Mutations at the interface of a minibinder and a HIT domain-containing protein

A tryptophan in a loop marked the binding site on the target, a HIT domain-containing protein. The site also offered phenylalanine, proline and leucine side chains for packing, alongside polar and charged groups. All structures and binding outcomes described here were computed, not measured.

Target sequence: MTGDWRVDRIGAALRGENPTVLRRLESGFAVIGDVQFLPGYSVLLTDEPGVQRLSDLPRAKRLSFLSGMDQLAEAVERACRGLDPGFRRVNLEILGNKDPFLHAHVWPRFEWEPAELAGKPVWLYPRDRWDDERFELGPQHDVLRDAIGSELDRLRSTTCP

Starting binder sequence: MSYLSFVAAEFVEWLKRNGVDIPEDPDDLSPEVQKELKKFMKNFSPEEYEEFKEYFRRKRAER

Structure prediction before any mutation:
Amino acid sequence: MTGDWRVDRIGAALRGENPTVLRRLESGFAVIGDVQFLPGYSVLLTDEPGVQRLSDLPRAKRLSFLSGMDQLAEAVERACRGLDPGFRRVNLEILGNKDPFLHAHVWPRFEWEPAELAGKPVWLYPRDRWDDERFELGPQHDVLRDAIGSELDRLRSTTCP
Amino acid sequence: MSYLSFVAAEFVEWLKRNGVDIPEDPDDLSPEVQKELKKFMKNFSPEEYEEFKEYFRRKRAER
């Protein structure tokens, strides 16, 4: 079957067919991003099809999603810091203007980024960076994926007293 | 430090997890491991590969 999981990321994840899933959280699917020019870029996807924005959810589920975003952000930070002392911080974004389903971006930022871009939102990176095959998600990111997944496991075991 | 520092860190960790002895020069890796390295270095130039080698030596020494 030739379904492209990129066309229906949430549905593919629900079927166990999204190859980018790191872990399923209570609040959604933590997935590794398609592009890795900032290594560790990850996304929290809602696991509720048809939900486009945070306000489509009841309050408790909104807070659960935000908590999941925070957990993913911490996992990405710990994994990236462990591999690269140039790690600075994560940027967190819930957008949805182009892809109208609830998802949160977790962008690690690094000291080695070009000076003219280091202070700007990641979306201002030039298009050639987004299209550069050197930075496509691939087997060379498997260690980083495993590290993020392991941090997510650790956080789940410590955040459920 | 550059993106190639990340690639080197990733590859050194991959070698450790697979029980591969880590040489000072990545050119001394076995042909099978060289195939894996080519996946990490896909679409990078020979000059970038030379830069990678410097980071590789550094990451190897850091353990």
């Amino acid at each position: 079957m030739t379904g492209d999981w990129r066309v229906d990321r949430i549905g593919a994840a629900l079927r166990g067919e999204n190859p980018t899933v790191l872990r399923r959280l209570e609040s959604g699917f933590a997935v590794i991003g398609d592009v890795q020019f900032l290594p560790g870029y990850s996304v929290l996807l809602t696991d509720e099809p048809g939900v486009q924005r945070l306000s489509d959810l009841p309050r408790a589920k909104r807070l659960s999603f935000l908590s999941g975003m925070d957990q993913l952000a911490e996992a990405v930070e710990r994994a990236c810091r462990g591999l690269d002392p140039g790690f600075r911080r994560v940027n967190l974004e819930i957008l949805g203007n182009k892809d109208p389903f609830l998802h949160a971006h977790v962008w690690p930022r690094f000291e080695w980024e070009p000076a003219e871009l280091a202070g700007k939102p990641v979306w201002l990176y030039p298009r050639d960076r987004w299209d550069d095959e050197r930075f496509e998600l691939g087997p060379q990111h498997d260690v980083l994926r495993d590290a993020i997944g392991s941090e997510l496991d650790r956080l789940r075991s410590t955040t459920c007293p | 430090m550059s993106y190639l520092s990340f690639v080197a860190a990733e590859f050194v960790e991959w070698l450790k997890r697979n029980g591969v002895d880590i040489p000072e020069d990545p050119d001394d890796l076995s042909p099978e491991v060289q195939k894996e390295l080519k996946k990490f270095m896909k679409n990078f130039s020979p000059e970038e590969y030379e830069e990678f080698k410097e980071y590789f030596r550094r990451k190897r020494a850091e353990r």

The 63-residue binder had three helices. In the first, Tyr3 lay against target Phe37, Pro39 and Phe135, Phe6 met target Pro39, His141 and Leu144, and Arg17 paired with target Asp146. Farther along the binder, Phe40 touched target Gln140, while Phe44 and Glu48 engaged target Arg134.

Trial 1. After M1Q/F40Y/N43G, the binder was predicted to hold the target more tightly than the starting design did. At the binder's N terminus, Gln1 kept methionine's contact with target Trp112 but not with Pro85. Tyr40, in helix 2, still rested on target Gln140, and loop residue Gly43 gave up a hydrogen bond to target Glu133. Binder Trp14 newly reached target Val143. No mutation could be credited separately, and all three were carried forward in the current lead.

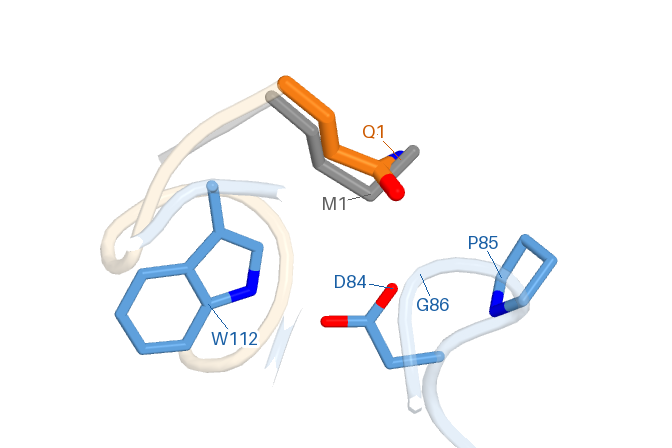
M1Q near target Pro85 and Trp112, with the old side chain gray, the new one orange and target residues blue. Here and below, any dashes link polar atoms that lie close in one sampled model; a bond that most other predictions lack is treated as absent in the text.

Trial 2. With S2F/R17V/E48W, predicted binding fell far below that of the current lead, and the binder could not be placed reliably. Ser2 had only grazed target Trp112, but Arg17 and Glu48 had formed salt bridges with target Asp146 and Arg134. Removing both charges was a plausible cause.

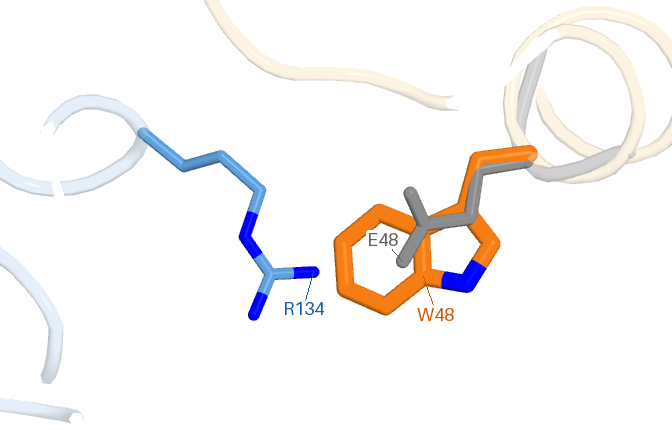
E48W beside target Arg134, overlaid on the earlier design's pose.

Trial 3. For S2E/G43A/F44W, computed binding was much lower, with no dependable binding mode. Ser2 and Gly43 had made only glancing contacts, whereas Phe44, in the loop before helix 3, had leaned on target Arg134. The larger indole may have fitted poorly there, although this trial did not isolate it.

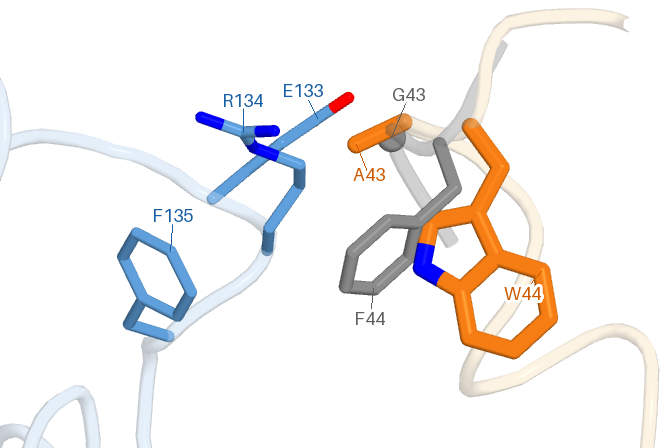
G43A/F44W near target Glu133, Arg134 and Phe135, overlaid on the earlier pose.

Trial 4. Were A9S adopted, the target was expected to be held more weakly. Ala9, in helix 1, had sat against target Leu83. Serine kept that contact and added a hydrogen bond to the leucine's backbone, but binder Phe6 lost target Asp84 and Phe110. The new bond may not have repaid the cost of stripping water from a hydroxyl.

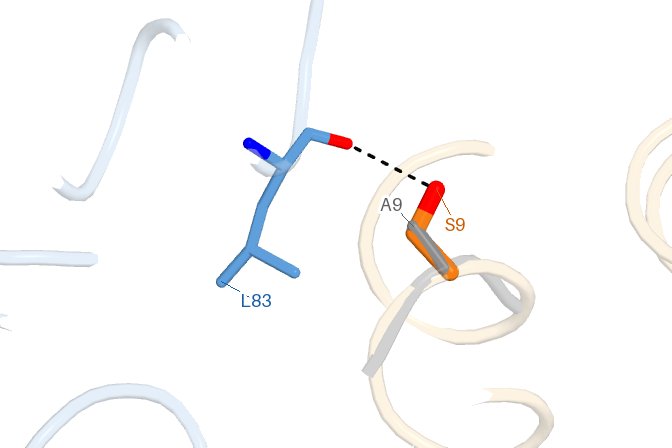
A9S beside target Leu83.

Trial 5. Carrying F44Y, the binder was impaired in modelled binding. Tyrosine still lay against target Arg134, but binder Phe6 parted from target Phe110, and binder Ala9 from target Leu83. The added hydroxyl may therefore have altered how helix 1 was seated.

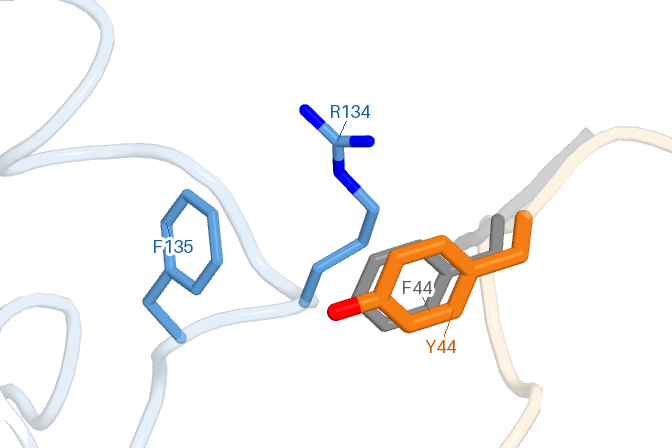
F44Y beside target Arg134 and Phe135.

Trial 6. Compared with the current lead, the binder carrying Y3Q/A9W/R17K showed a large loss of predicted affinity, and its placement was uncertain. Lys17 retained the charge that had paired with target Asp146. The likelier causes were removal of the Tyr3 ring from target Phe37, Pro39, Trp112 and Phe135, and crowding by Trp9 at target Leu83.

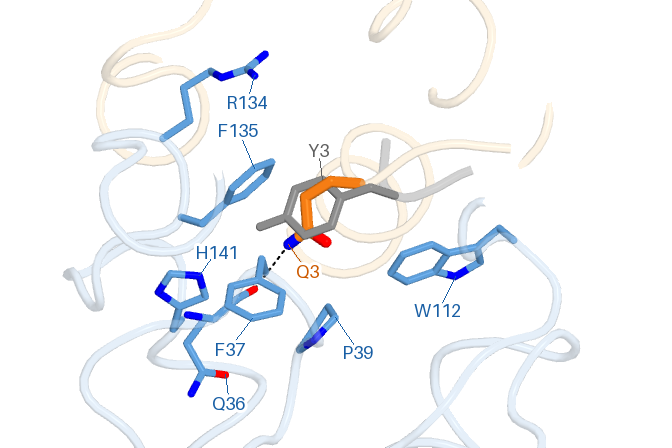
Y3Q with target Phe37, Pro39, Trp112 and Phe135.

Trial 7. After E36M, the binder was predicted to grip the target more tightly than the current lead did. Neither side chain at this helix 2 position contacted the target consistently. Binder Phe6 gained a contact with target Cys80, but the contacts offered no direct explanation. The mutation was retained.

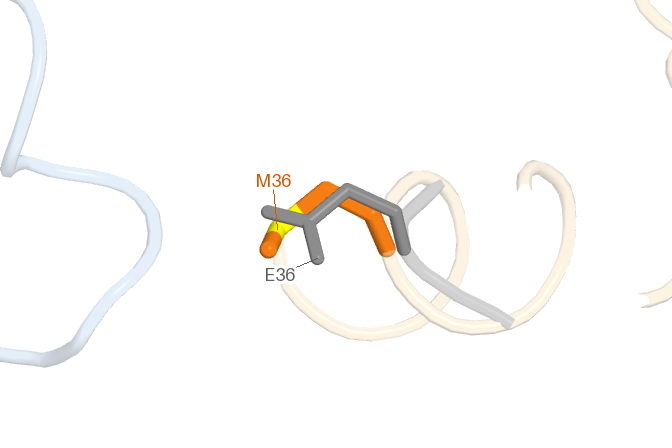
E36M on the binder, with no target residue near enough to draw.

Trial 8. With Y3N/E48V/K59E, the binder ranked far below the current lead in predicted binding and had no well-defined position. Tyr3 had supplied aromatic packing and a hydrogen bond to the backbone of target Gln36, and Glu48 a salt bridge to target Arg134. Lys59, in helix 3, had only brushed target Leu83 and Pro85, so the first two mutations seemed more likely responsible.

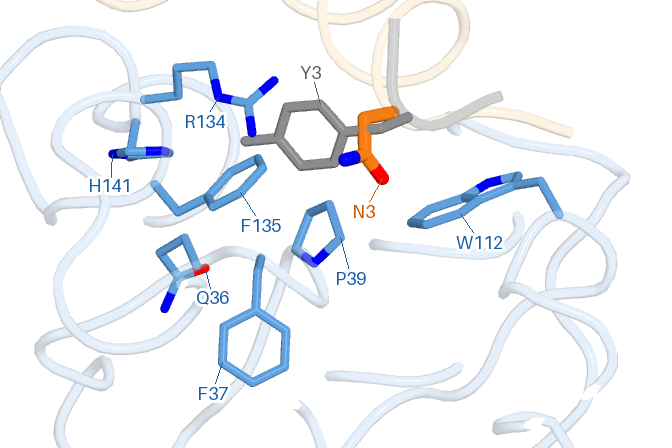
Y3N with target Gln36, Phe37, Trp112 and Phe135, overlaid on the earlier pose.

Trial 9. For F44W alone, computed binding was much lower, and no reliable complex emerged. Phenylalanine had fitted against target Arg134, where a fused double ring was probably too bulky. This mutation could by itself have accounted for the outcome of trial 3.

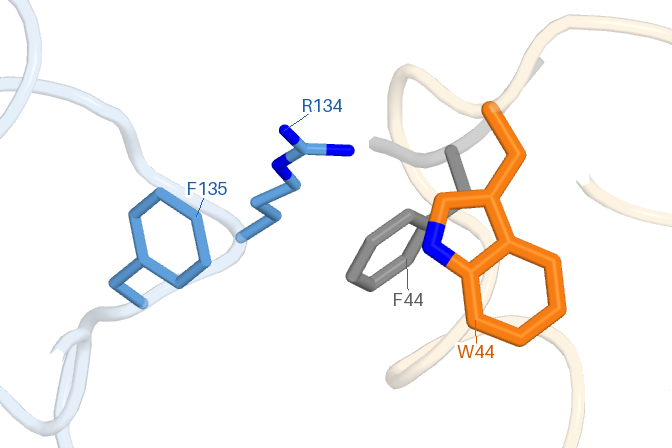
F44W with target Arg134 and Phe135.

Trial 10. Adopting A9M/Y40N/E48Y was expected to weaken the hold on the target greatly. The bound arrangement was unresolved. The mutations enlarged the small side chain facing target Leu83, removed a tyrosine that had touched target Gln140 and bonded to its backbone, and eliminated the charge paired with target Arg134. Any of these could have contributed.

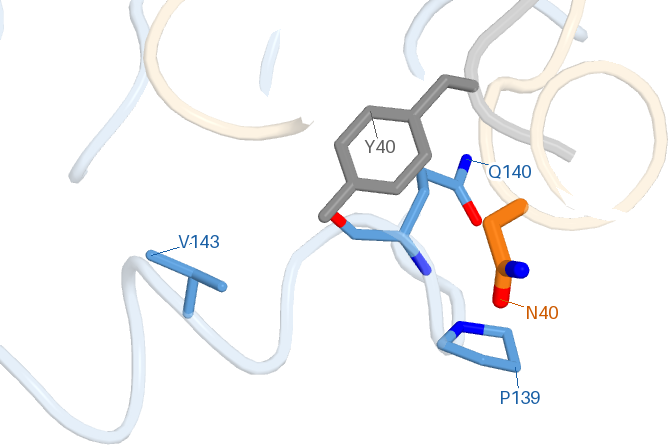
Y40N near target Pro139, Gln140 and Val143, overlaid on the earlier pose.

Trial 11. Carrying E10S/V33A/E48D, the binder was improved in modelled binding. In helix 1, Glu10 had only skimmed the target, whereas the shorter Ser10 hydrogen-bonded to the backbone of target Gln140. Position 33, in helix 2, made no lasting contact before or after, and Asp48 lost the salt bridge to target Arg134. Binder Gln1 gained a hydrogen bond to target Asp84, and binder Tyr3 switched its hydrogen bond from target Gln36 to target His141. Ser10 was a plausible but unisolated contributor. All three mutations entered the current lead.

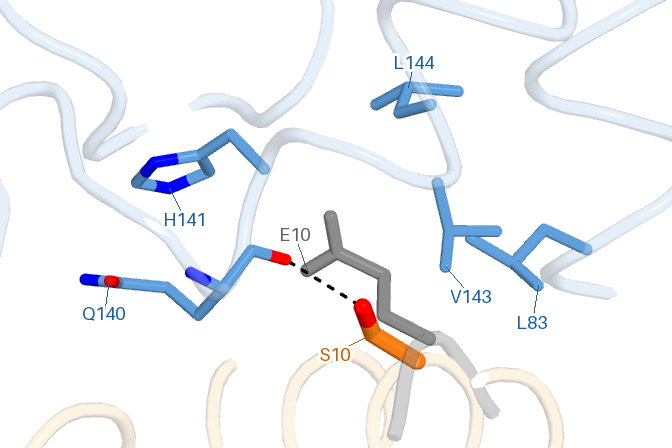
E10S among target Leu83, Gln140, His141, Val143 and Leu144.

Trial 12. Relative to the current lead, A9S/G43S/F44L brought a large loss of predicted affinity. Ser9 again bonded to the backbone of target Leu83, but neither Ser43 nor Leu44 stayed in contact with the target. Binder Tyr3 also lost target Phe37 and Trp112, suggesting that releasing the loop from target Arg134 disturbed the aromatic packing.

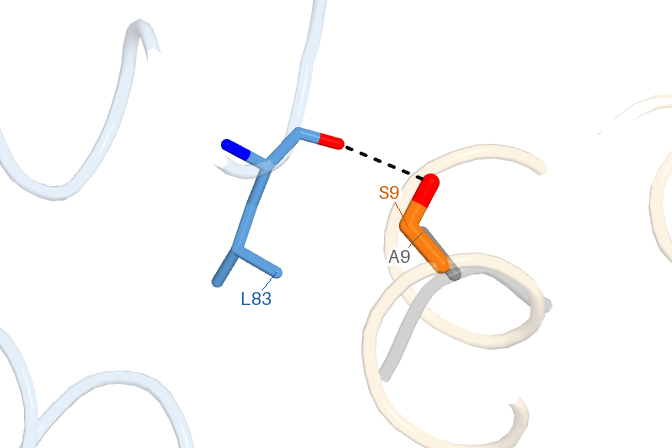
A9S next to target Leu83.

Trial 13. After Y3F/Y40R/K42N, the binder was predicted to hold on far more loosely, in no trustworthy orientation. Phe3 lacked the hydroxyl for bonding to target His141, Arg40 replaced a ring lying on target Pro139 and Gln140, and Asn42 shortened a loop side chain that had reached target Glu133. Their effects could not be separated.

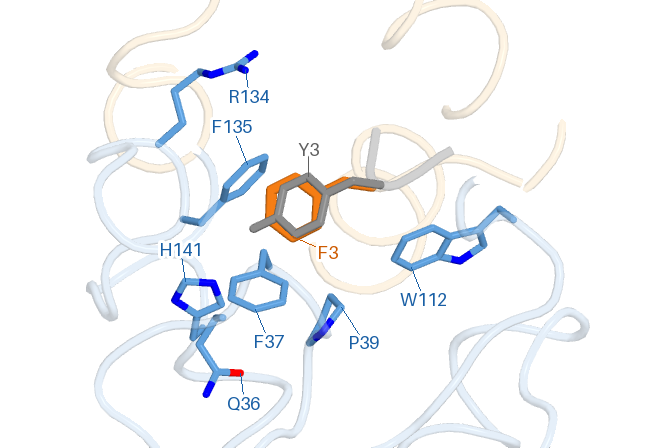
Y3F with target Phe37, Trp112, Phe135 and His141.

Trial 14. With Q1M/Y40F/F44L, the binder ranked below the current lead in predicted binding. Met1 still touched target Trp112 but lost the hydrogen bond to target Asp84. Phe40 and Leu44 kept their predecessors' packing partners, yet binder Tyr3 again left target Phe37 and Trp112. Either loss may have mattered.

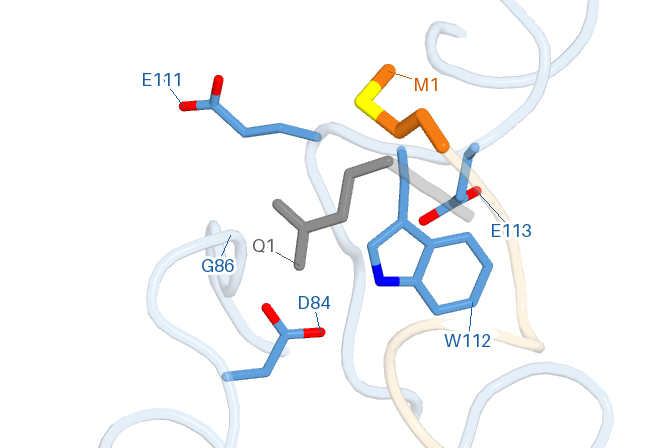
Q1M near target Asp84 and Trp112.

Trial 15. For S10R/E13N/F44Y, computed binding was much lower. Arg10 lay against target Gln140 without serine's backbone hydrogen bond, and the shorter Asn13, also in helix 1, scarcely reached target Val143. Tyr44 stayed on target Arg134, while binder Gln1 lost target Asp84 and Trp112. Weaker anchoring of helix 1 may have compounded the penalty already seen for F44Y.

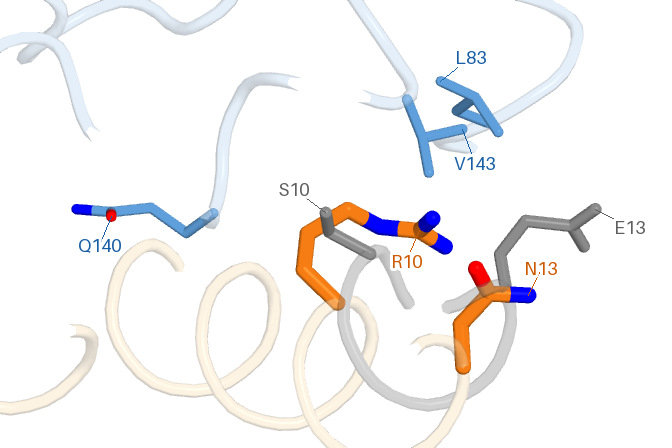
S10R/E13N near target Leu83, Gln140 and Val143.

Trial 16. Were Y3M adopted, the target was expected to be held more weakly. Methionine preserved packing with target Pro39, Trp112 and Phe135, but lost target Phe37 and the hydrogen bond to target His141. A flexible nonpolar chain apparently replaced only part of what the ring and hydroxyl had provided.

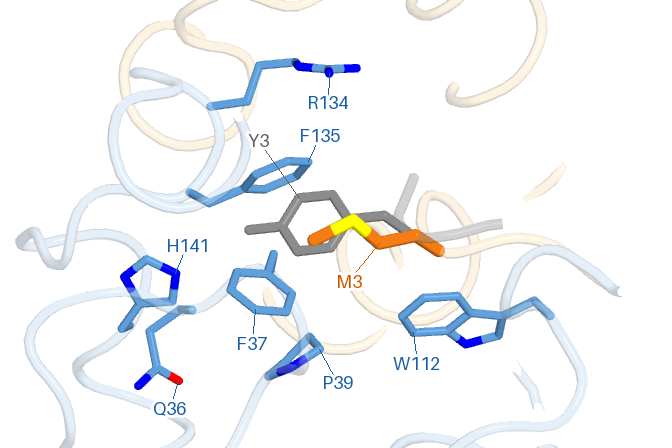
Y3M with target Phe37, Pro39, Trp112, Phe135 and His141.

Trial 17. Carrying Y3F/A9L/R17M, the binder was severely impaired in modelled binding. Phe3 remained among the target's aromatic residues but lost target Pro39 and the bond to target His141. Leu9 still met target Leu83, although binder Phe6 no longer did. Met17 gave up both target Val143 and the salt bridge to target Asp146. Extra hydrophobic surface seemed a poor exchange for these polar interactions.

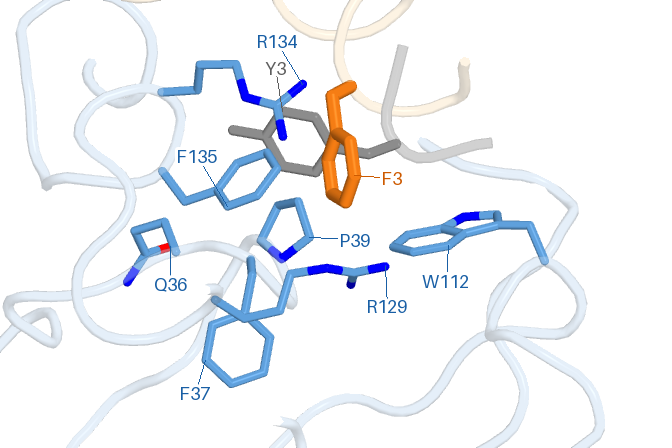
Y3F with target Phe37, Pro39, Trp112 and Phe135.

Trial 18. Compared with the current lead, F44L alone showed a large loss of predicted affinity. Leucine still touched target Arg134, but binder Tyr3 bonded to that arginine's backbone and left target Phe37 and Trp112, while binder Gln1 lost target Asp84. Tyr3 lost the same packing in every Leu44 variant, suggesting that the flat Phe44 ring helped position it. The contacts did not explain the milder loss in trial 14.

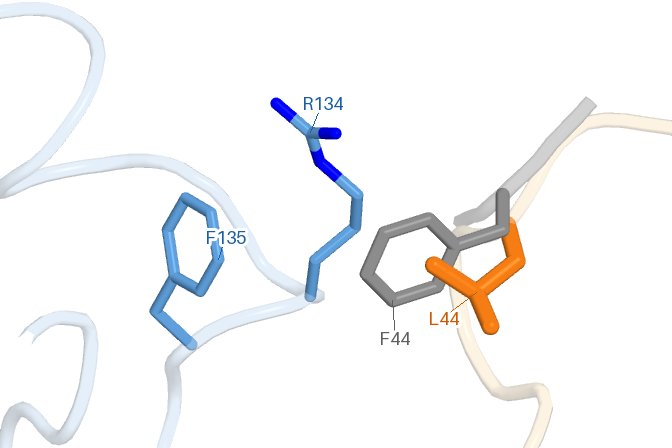
F44L beside target Arg134 and Phe135.

Trial 19. After Y40Q, the binder was predicted to hold the target more loosely. Glutamine still contacted target Pro139 and Gln140, but binder Phe6, Arg17 and Lys39 lost their packing with target Leu83, Val143 and Pro139, respectively. The rigid ring may have steadied the wider interface.

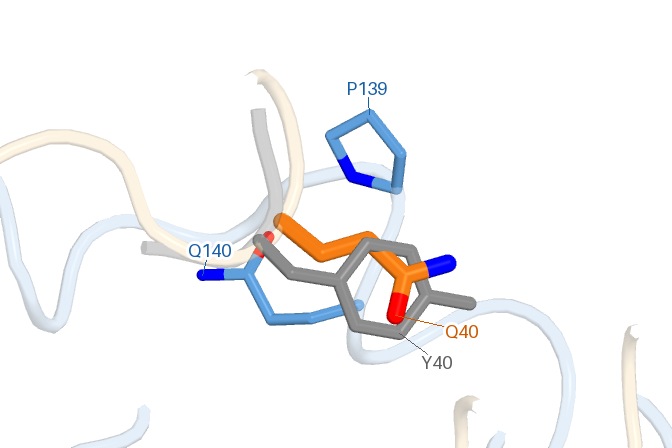
Y40Q beside target Pro139 and Gln140.

The best design was the one from trial 11, which carried M1Q/E10S/V33A/E36M/F40Y/N43G/E48D. Its predicted binding was far better than that of the starting design, and its interface was modelled with confidence.

Final binder sequence: QSYLSFVAASFVEWLKRNGVDIPEDPDDLSPEAQKMLKKYMKGFSPEDYEEFKEYFRRKRAER

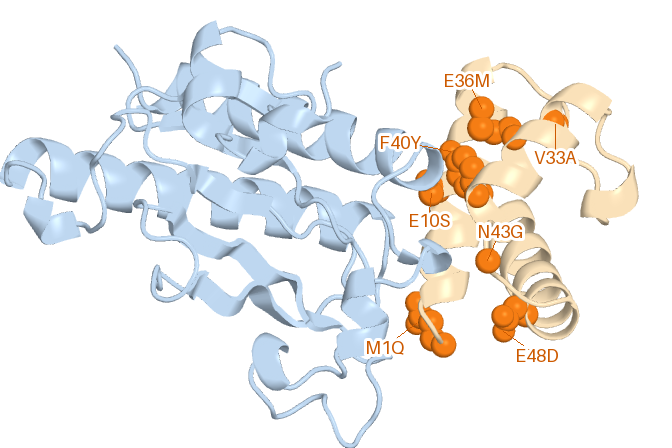
The final complex, with the target pale blue, the binder pale orange and side chains that differ from the start as orange spheres.

Overall, the predictions favored an interface carried by aromatic side chains. Single mutations supported binder Tyr3 against target Phe37, Pro39, Trp112, Phe135 and His141, binder Tyr40 against target Pro139 and Gln140, and binder Phe44 against target Arg134. They also favored alanine over serine at binder position 9, facing target Leu83. Binder Phe6 packed broadly, including against target Leu83 and Leu144, but was never varied.

Around this core, the favored design placed Gln1 at target Asp84, a short Ser10 at the backbone of target Gln140, Glu13 at target Val143 and a positive Arg17 at target Asp146, although these were tested only in combinations. Binder Met36 helped without steady contact, and the salt bridge to target Arg134 appeared dispensable. The predictions disfavored tryptophan, leucine or tyrosine at binder position 44 and removal of the rings at positions 3 and 40. Bulk at position 9 and loss of the Tyr3 hydroxyl occurred only in combinations with much weaker predicted binding, so both warranted caution.